Nanobody substitutions at a helical surface of GemA

The nanobody covers a mostly helical surface of its target, the GemA protein from Hyphomicrobiales, where aromatic and aliphatic side chains lie among charged and polar ones. All structures here are computed, and every outcome is judged from the modelled interface rather than measured.

Target: MTPKQIALIKVAKRQLGLTDDQYRALLLWAGGVESAKDLDAAGFERVMGYLTRLGFKSDWSKRTFGNRPGMASPKQVDLIRDLWRDYSGADDDAALGRWLERSYGVSSLRFLDAPAAQKAITGLRAMTRRKVARTA

Starting binder: QVQLQESGGGLVQPGGSLRLSCAASGSTISSNFVGWYRQAPGKQREPVAISGSNLPPFYAEPVKGRFTISRDNAQNKVYLQMNSLKPEDTAVYYCWLYDTSTSRSSWGQGTQVTVSS

Backbone model:
């Protein structure tokens, strides 16, 4: 577990108003651990799934929009942001939104469906390859 | 002092249903967290479902939509309704209780569920 992941879980405990007993029961059930720092990857995902079901909204949930049937997955959303940063040199949501509108007719990542998200990933990789080739 | 006794396991065909029951003594379930784990042969014990007071139930992904945890506070019992059973659901199922007054977990002895044609 990274310090960022541990902090995220603790923020969720505070935001949701979980008691110490509720929080400990969740860690024990989901990961078999008494402290968030000891969670493995599967345990972290189960804990985050439960916290999201309880209504936790994080920068992670806000950035990835969670699991929405038929829409871009959290992994697709994260990858598109990373590829945009690699291509453009900045983590600039406004510029990404303008590109998505020109290319896919949506004003933000939130509205991108799963098939279009895959096309965007492929397109950004190709754009980055062309940019690198020009500067070589 | 907390004792959990599971029952309701058995042999069932794929697509069938079973209802597991867990009788608790030495602690009340109404103020505590209760849940189910399972352990298939040669595998680590894994979480299945959890229920706590004032929180909605939560399910592990492989069983979501097919299994339902419930409780009867008056009889101090926890249930697991298992529908649309698959061969991969074959395991020993363990009742689990987290007693908030003592901060201690307790486990039942387990009940065997076998899903086979």
């Amino acid at each position: 577990m990274t310090p960022k992941q541990i902090a995220l879980i603790k923020v969720a405990k505070r935001q949701l108003g979980l008691t110490d007993d509720q929080y400990r029961a969740l860690l024990l059930w989901a990961g078999g651990v008494e402290s968030a720092k000891d969670l493995d990857a599967a345990g972290f995902e189960r804990v985050m799934g439960y916290l999201t079901r309880l209504g936790f909204k994080s920068d992670w949930s806000k950035r990835t929009f969670g699991n929405r049937p038929g829409m871009a997955s959290p992994k697709q959303v994260d990858l598109i942001r990373d590829l945009w940063r690699d291509y453009s040199g900045a983590d600039d949501d406004a510029a990404l939104g303008r590109w998505l509108e020109r290319s896919y007719g949506v004003s933000s990542l939130r509205f991108l469906d799963a098939p279009a998200a895959q096309k965007a990933i492929t397109g950004l990789r190709a754009m980055t390859r062309r940019k690198v080739a020009r500067t070589a | 002092q907390v004792q959990l006794q599971e029952s309701g396991g058995g042999l069932v065909q794929p697509g069938g249903s079973l209802r597991l029951s867990c009788a608790a003594s030495g602690s009340t379930i109404s103020s505590n967290f209760v849940g189910w784990y399972r352990q298939a042969p040669g595998k680590q014990r894994e979480p299945v479902a959890i229920s706590g007071s004032n929180l909605p139930p939560f399910y592990a992904e492989p069983v979501k939509g097919r299994f339902t945890i419930s409780r009867d506070n008056a009889q101090n019992k926890v249930y697991l309704q298992m529908n649309s059973l698959k061969p991969e659901d074959t395991a020993v199922y363990y009742c689990w209780l987290y007693d908030t007054s003592t901060s201690r977990s307790s486990w039942g002895q387990g009940t065997q569920v076998t899903v086979s044609s």

Numbering is sequential along each chain, with no antibody scheme applied. Each trial alters the incumbent, the best design so far, and its substitutions carry forward only if they improve on it.

Trial 1. Does the Y98I variant show enhanced predicted affinity over the starting design?

Prediction: No, greatly diminished. In CDR3, Tyr98 hydrogen-bonds to target Arg24 and lies against Arg24, Ala25 and Leu28. Isoleucine yields no reliable binding mode, perhaps because it lacks both ring and hydroxyl.

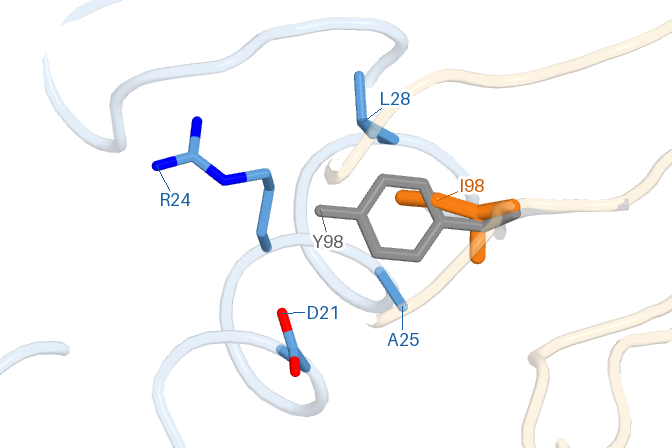
Y98I on the earlier pose, with the old side chain gray, the new one orange, and target Asp21, Arg24, Ala25 and Leu28 blue. Throughout, dashed lines are the polar contacts of just the one model drawn; a bond that most other predictions lack is treated as absent in the text.

Trial 2. What effect does F33N+Y98E have on computed affinity?

Prediction: Affinity decreases sharply. Phe33, in CDR1, rests on target Asp21, Gln22 and Ala25. With both it and Tyr98 replaced by smaller polar residues, the binder cannot be placed with confidence, though neither substitution can be blamed alone.

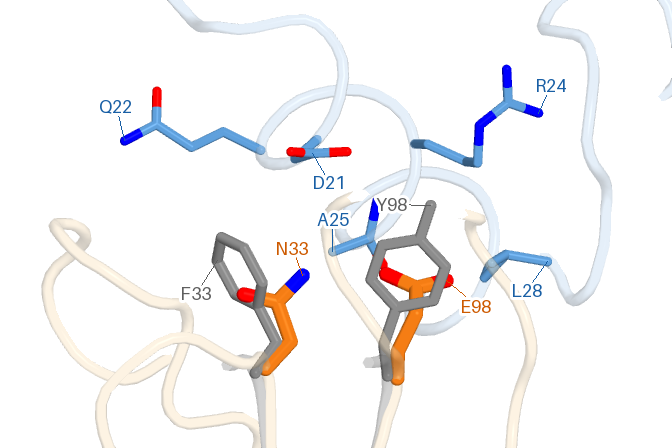
F33N+Y98E on the earlier pose, beside target Asp21, Gln22, Arg24, Ala25 and Leu28.

Trial 3. In the model, does S53N tighten or loosen the complex?

Prediction: Neither; it is essentially unchanged. At this CDR2 position, serine and asparagine both merely graze target Gln22, so little seems to be at stake.

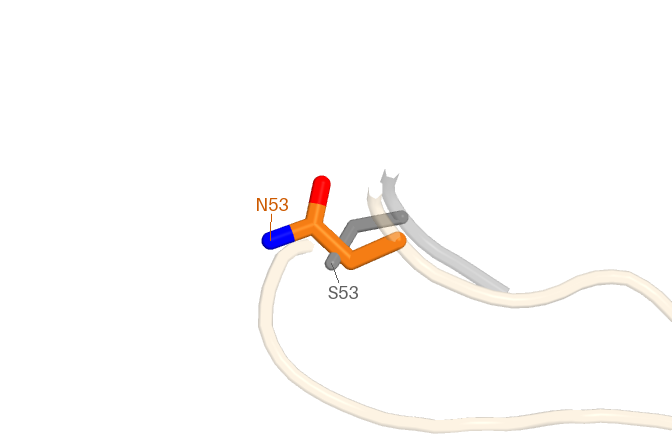
S53N, with no target residue near enough to draw.

Trial 4. Compared with the incumbent, does F33L improve predicted binding?

Prediction: No, binding declines steeply. The ring against target Asp21, Gln22 and Ala25 is gone, and no dependable pose remains. Leucine is also hydrophobic, which suggests that a flat shape matters here.

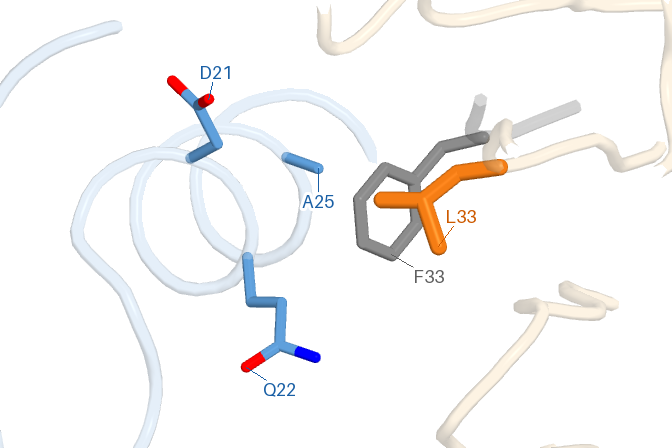
F33L beside target Asp21, Gln22 and Ala25.

Trial 5. Is F58M expected to reinforce the interaction?

Prediction: No, it is likely left as is. Phe58, in CDR2, touches target Trp29, Gly49, Tyr50 and Arg53. Methionine meets target Leu54 instead, while the backbone of binder Tyr59 gains a hydrogen bond to target Arg53, possibly compensating.

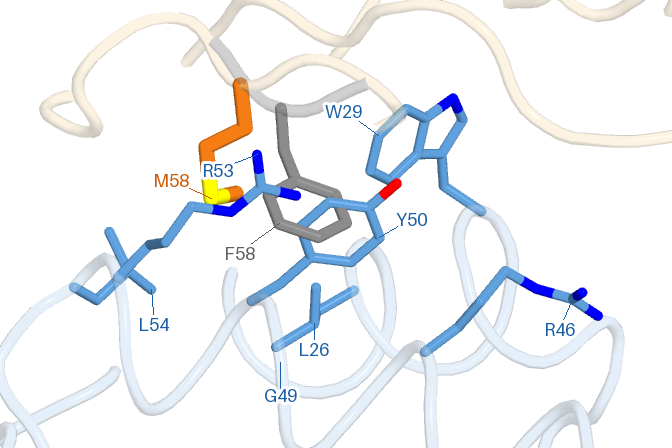
F58M among target Trp29, Gly49, Tyr50, Arg53 and Leu54.

Trial 6. Gain, loss or no change in modelled affinity from W96L?

Prediction: A large loss. Trp96, in CDR3, sits against target Ala25 and Trp29. Leucine leaves the binder's placement uncertain, probably because it cannot fill the space of the broad indole ring.

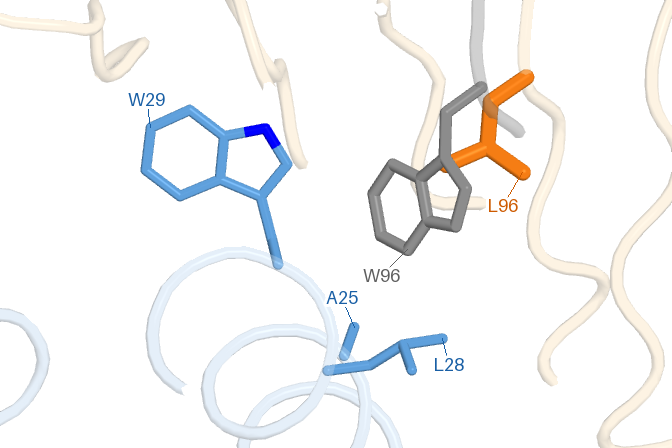
W96L near target Ala25, Leu28 and Trp29.

Trial 7. Does the S105P variant show enhanced predicted affinity over the incumbent?

Prediction: No, comparable. Ser105, in CDR3, only brushes target Leu28, whereas proline settles against it. Binder Tyr98 also gains packing and a hydrogen bond with target Asp21, yet these additions bring no clear benefit.

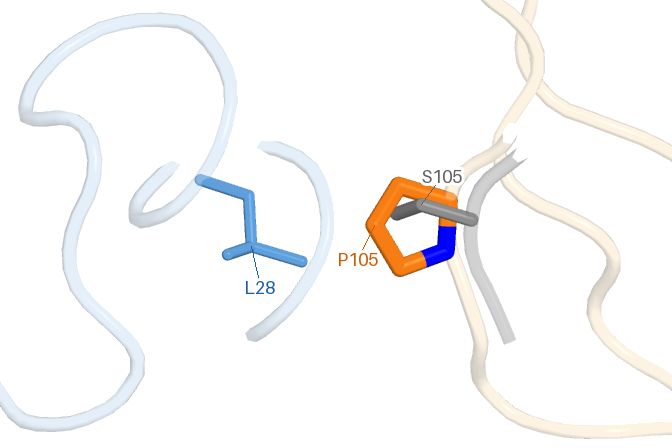
S105P beside target Leu28.

Trial 8. How does F33Y+T100R affect computed affinity?

Prediction: Affinity decreases. Binder Phe33 and Thr100 both lean on target Asp21. Tyr33 hydrogen-bonds to it instead, still touching target Gln22 and Ala25, and Arg100 forms a salt bridge with it. These polar links may not repay the cost of shedding water, but the two substitutions' effects cannot be separated.

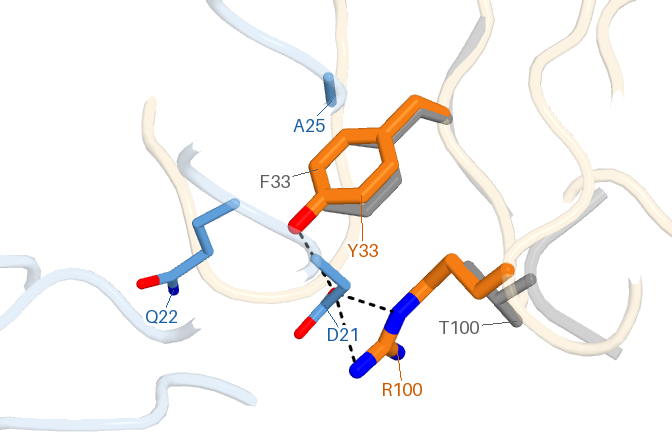
F33Y+T100R with target Asp21, Gln22 and Ala25.

Trial 9. Does L55R tighten or loosen the modelled complex?

Prediction: It loosens the complex severely. Leu55, in CDR2, nestles against target Gln22 and Leu54. Arginine gives no trustworthy pose, suggesting that a long, charged side chain fits this partly nonpolar spot poorly.

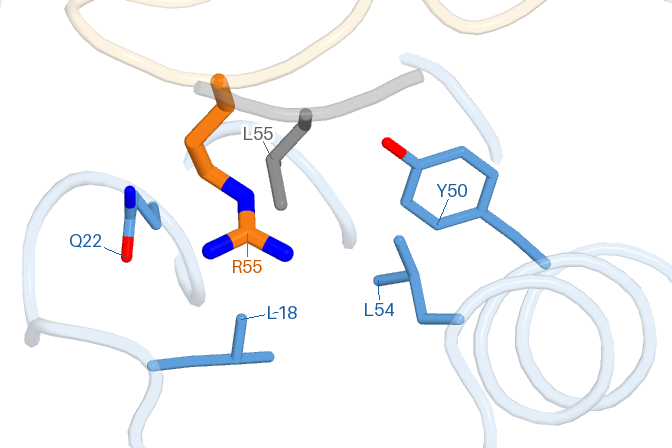
L55R near target Leu18, Gln22, Tyr50 and Leu54.

Trial 10. Compared with the incumbent, does F33H improve predicted binding?

Prediction: Yes, binding improves. Histidine preserves phenylalanine's contacts with target Asp21, Gln22 and Ala25 and adds a hydrogen bond to the Asp21 backbone. A compact, flat ring with polar atoms seems to suit this polar stretch of helix. F33H is carried forward.

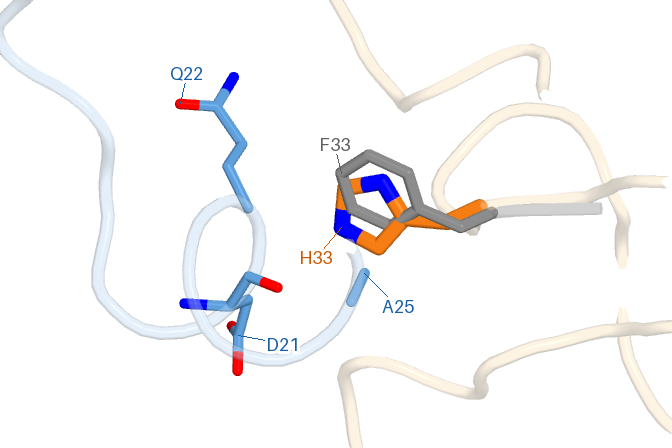
F33H beside target Asp21, Gln22 and Ala25.

Trial 11. Is S103K+S105P expected to reinforce the interaction?

Prediction: Yes, it is likely reinforced. In CDR3, Ser103 scarcely reaches target Asp21 and Arg24, while lysine forms a salt bridge with Asp21. Binder Tyr98 also gains packing against that aspartate. Position 105 makes no steady contact before or after. Since S105P alone was neutral, lysine is the likelier contributor, although it is never tested alone and the incumbent has since changed. Both substitutions are kept.

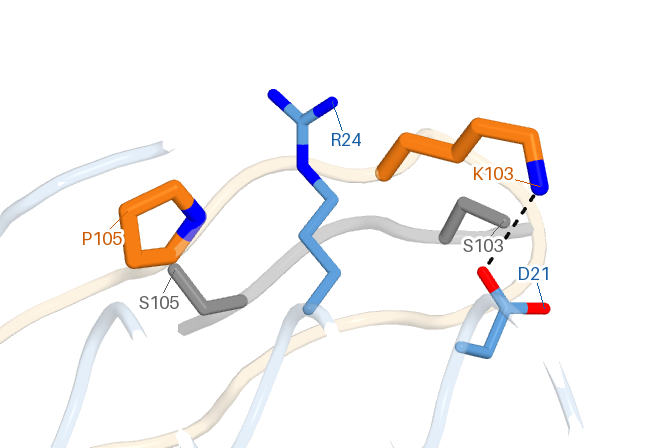
S103K+S105P with target Asp21 and Arg24.

Trial 12. Gain, loss or no change in modelled affinity from G52L?

Prediction: Gain. Gly52, in CDR2, has no side chain and hardly meets target Tyr50, whereas leucine packs against it. The added nonpolar contact apparently outweighs the loss of the hydrogen bond between binder His33 and the target Asp21 backbone. G52L joins the incumbent.

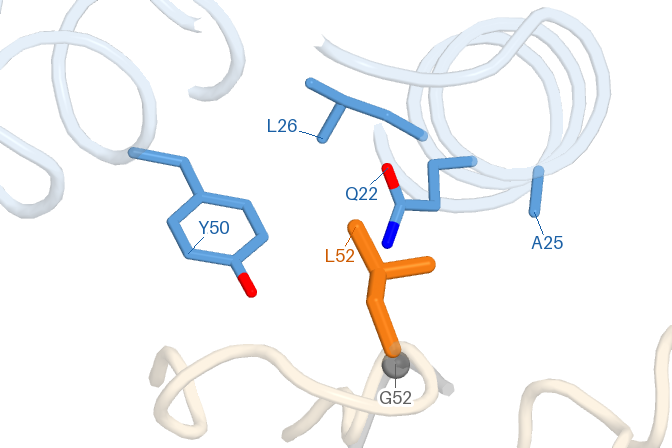
G52L among target Gln22, Ala25, Leu26 and Tyr50.

Trial 13. Does the F58G+T100V variant show enhanced predicted affinity over the incumbent?

Prediction: No, comparable. Glycine gives up Phe58's packing against target Trp29, Gly49, Tyr50 and Arg53, retaining only a faint touch on Tyr50. Val100 rests on target Asp21 as threonine does. The contacts do not explain why losing the ring is tolerated.

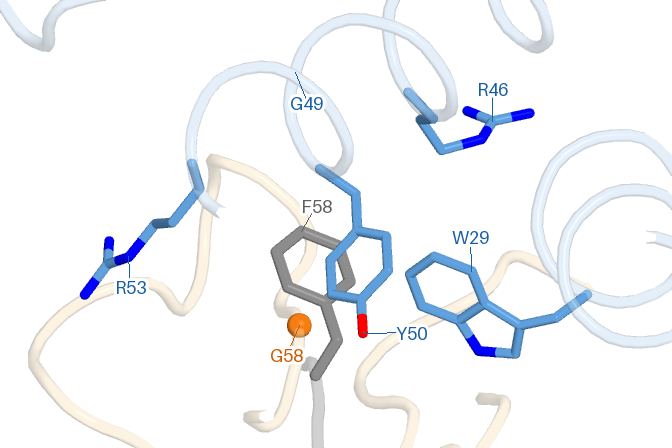
F58G beside target Trp29, Arg46, Gly49, Tyr50 and Arg53.

Trial 14. What effect does I50R have on computed affinity?

Prediction: Affinity decreases drastically. Ile50, in CDR2, presses on target Trp29, and with arginine no convincing complex emerges. Crowding a bulky, charged group into a hydrophobic patch is a plausible cause.

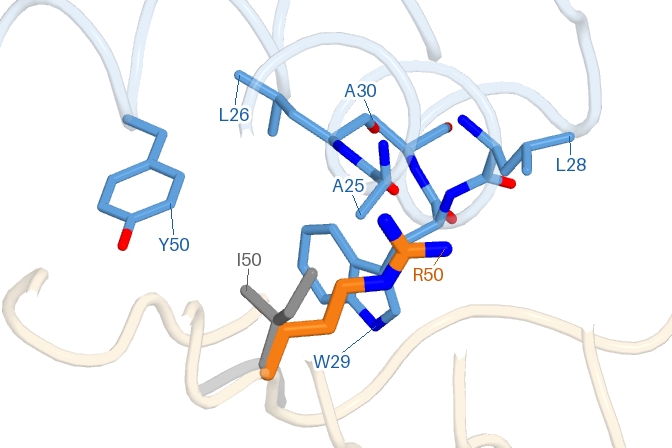
I50R on the earlier pose, near target Ala25, Leu26, Trp29 and Tyr50.

Trial 15. In the model, does Y98R tighten or loosen the complex?

Prediction: It loosens the complex. The incumbent's Tyr98 lies across target Asp21, Arg24, Ala25 and Leu28, hydrogen-bonding to Asp21 and Arg24. Arginine offers only a salt bridge to Asp21 and contact with Ala25, which binder Trp96 stops packing against. Elsewhere, binder His33 gains a hydrogen bond to target Asp21, binder Leu55 reaches target Leu18, and binder Lys103 no longer sits near the like charge of target Arg24. These changes seem insufficient to replace tyrosine's broad coverage.

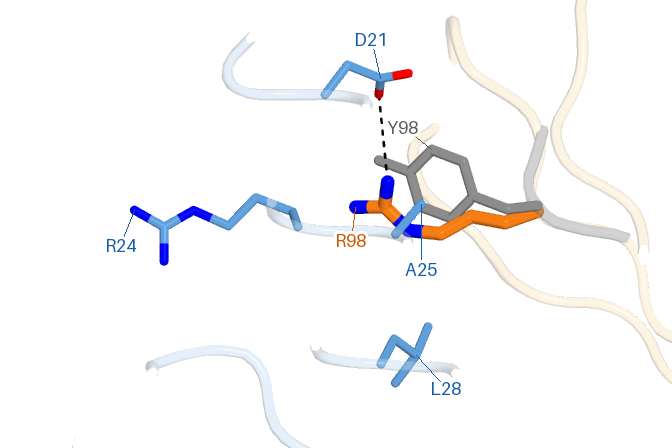
Y98R with target Asp21, Arg24, Ala25 and Leu28.

Trial 16. Compared with the incumbent, does I50H+N54S improve predicted binding?

Prediction: No, binding declines greatly. His50 keeps isoleucine's contact with target Trp29 and adds Tyr50. In the same loop, Asn54 skims target Gln22, whereas Ser54 hydrogen-bonds to target Glu101 and, backbone to backbone, target Ser107, both outside the usual site. Binder His33 regains its bond to the target Asp21 backbone, and binder Leu55 meets target Leu18. These contacts do not account for the decline, and neither substitution is isolated.

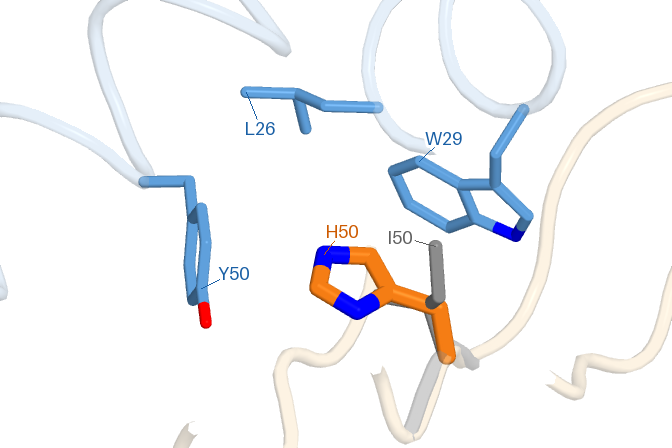
I50H near target Leu26, Trp29 and Tyr50.

The best design overall carries F33H+G52L+S103K+S105P. It is predicted to bind far better than the start, with a confidently modelled interface.

Final binder: QVQLQESGGGLVQPGGSLRLSCAASGSTISSNHVGWYRQAPGKQREPVAISLSNLPPFYAEPVKGRFTISRDNAQNKVYLQMNSLKPEDTAVYYCWLYDTSTKRPSWGQGTQVTVSS

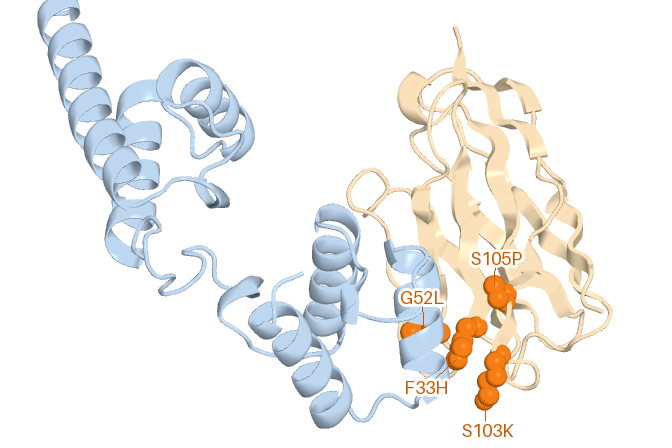
The whole final complex, with the target pale blue, the binder pale orange and side chains that differ from the start as orange spheres.

Around target Trp29, Tyr50 and Leu54, the predictions favor hydrophobic binder side chains: Ile50, Leu52, Leu55 and the large ring of Trp96. Binder Tyr37, Pro47, Ala49 and Pro56 also contact this patch but remain untested. Along the target helix from Asp21 to Leu28, the predictions favor rings with polar atoms, namely binder His33 and Tyr98, with Lys103, introduced alongside Pro105, pairing with target Asp21. Binder positions 53 and 58 appear more forgiving.

The predictions argue against aliphatic replacements for the binder's rings at 33, 96 and 98, and against arginine at 50, 55 or 98. Added polar contacts alone do not ensure better predicted binding; they appear most useful when the existing packing is preserved.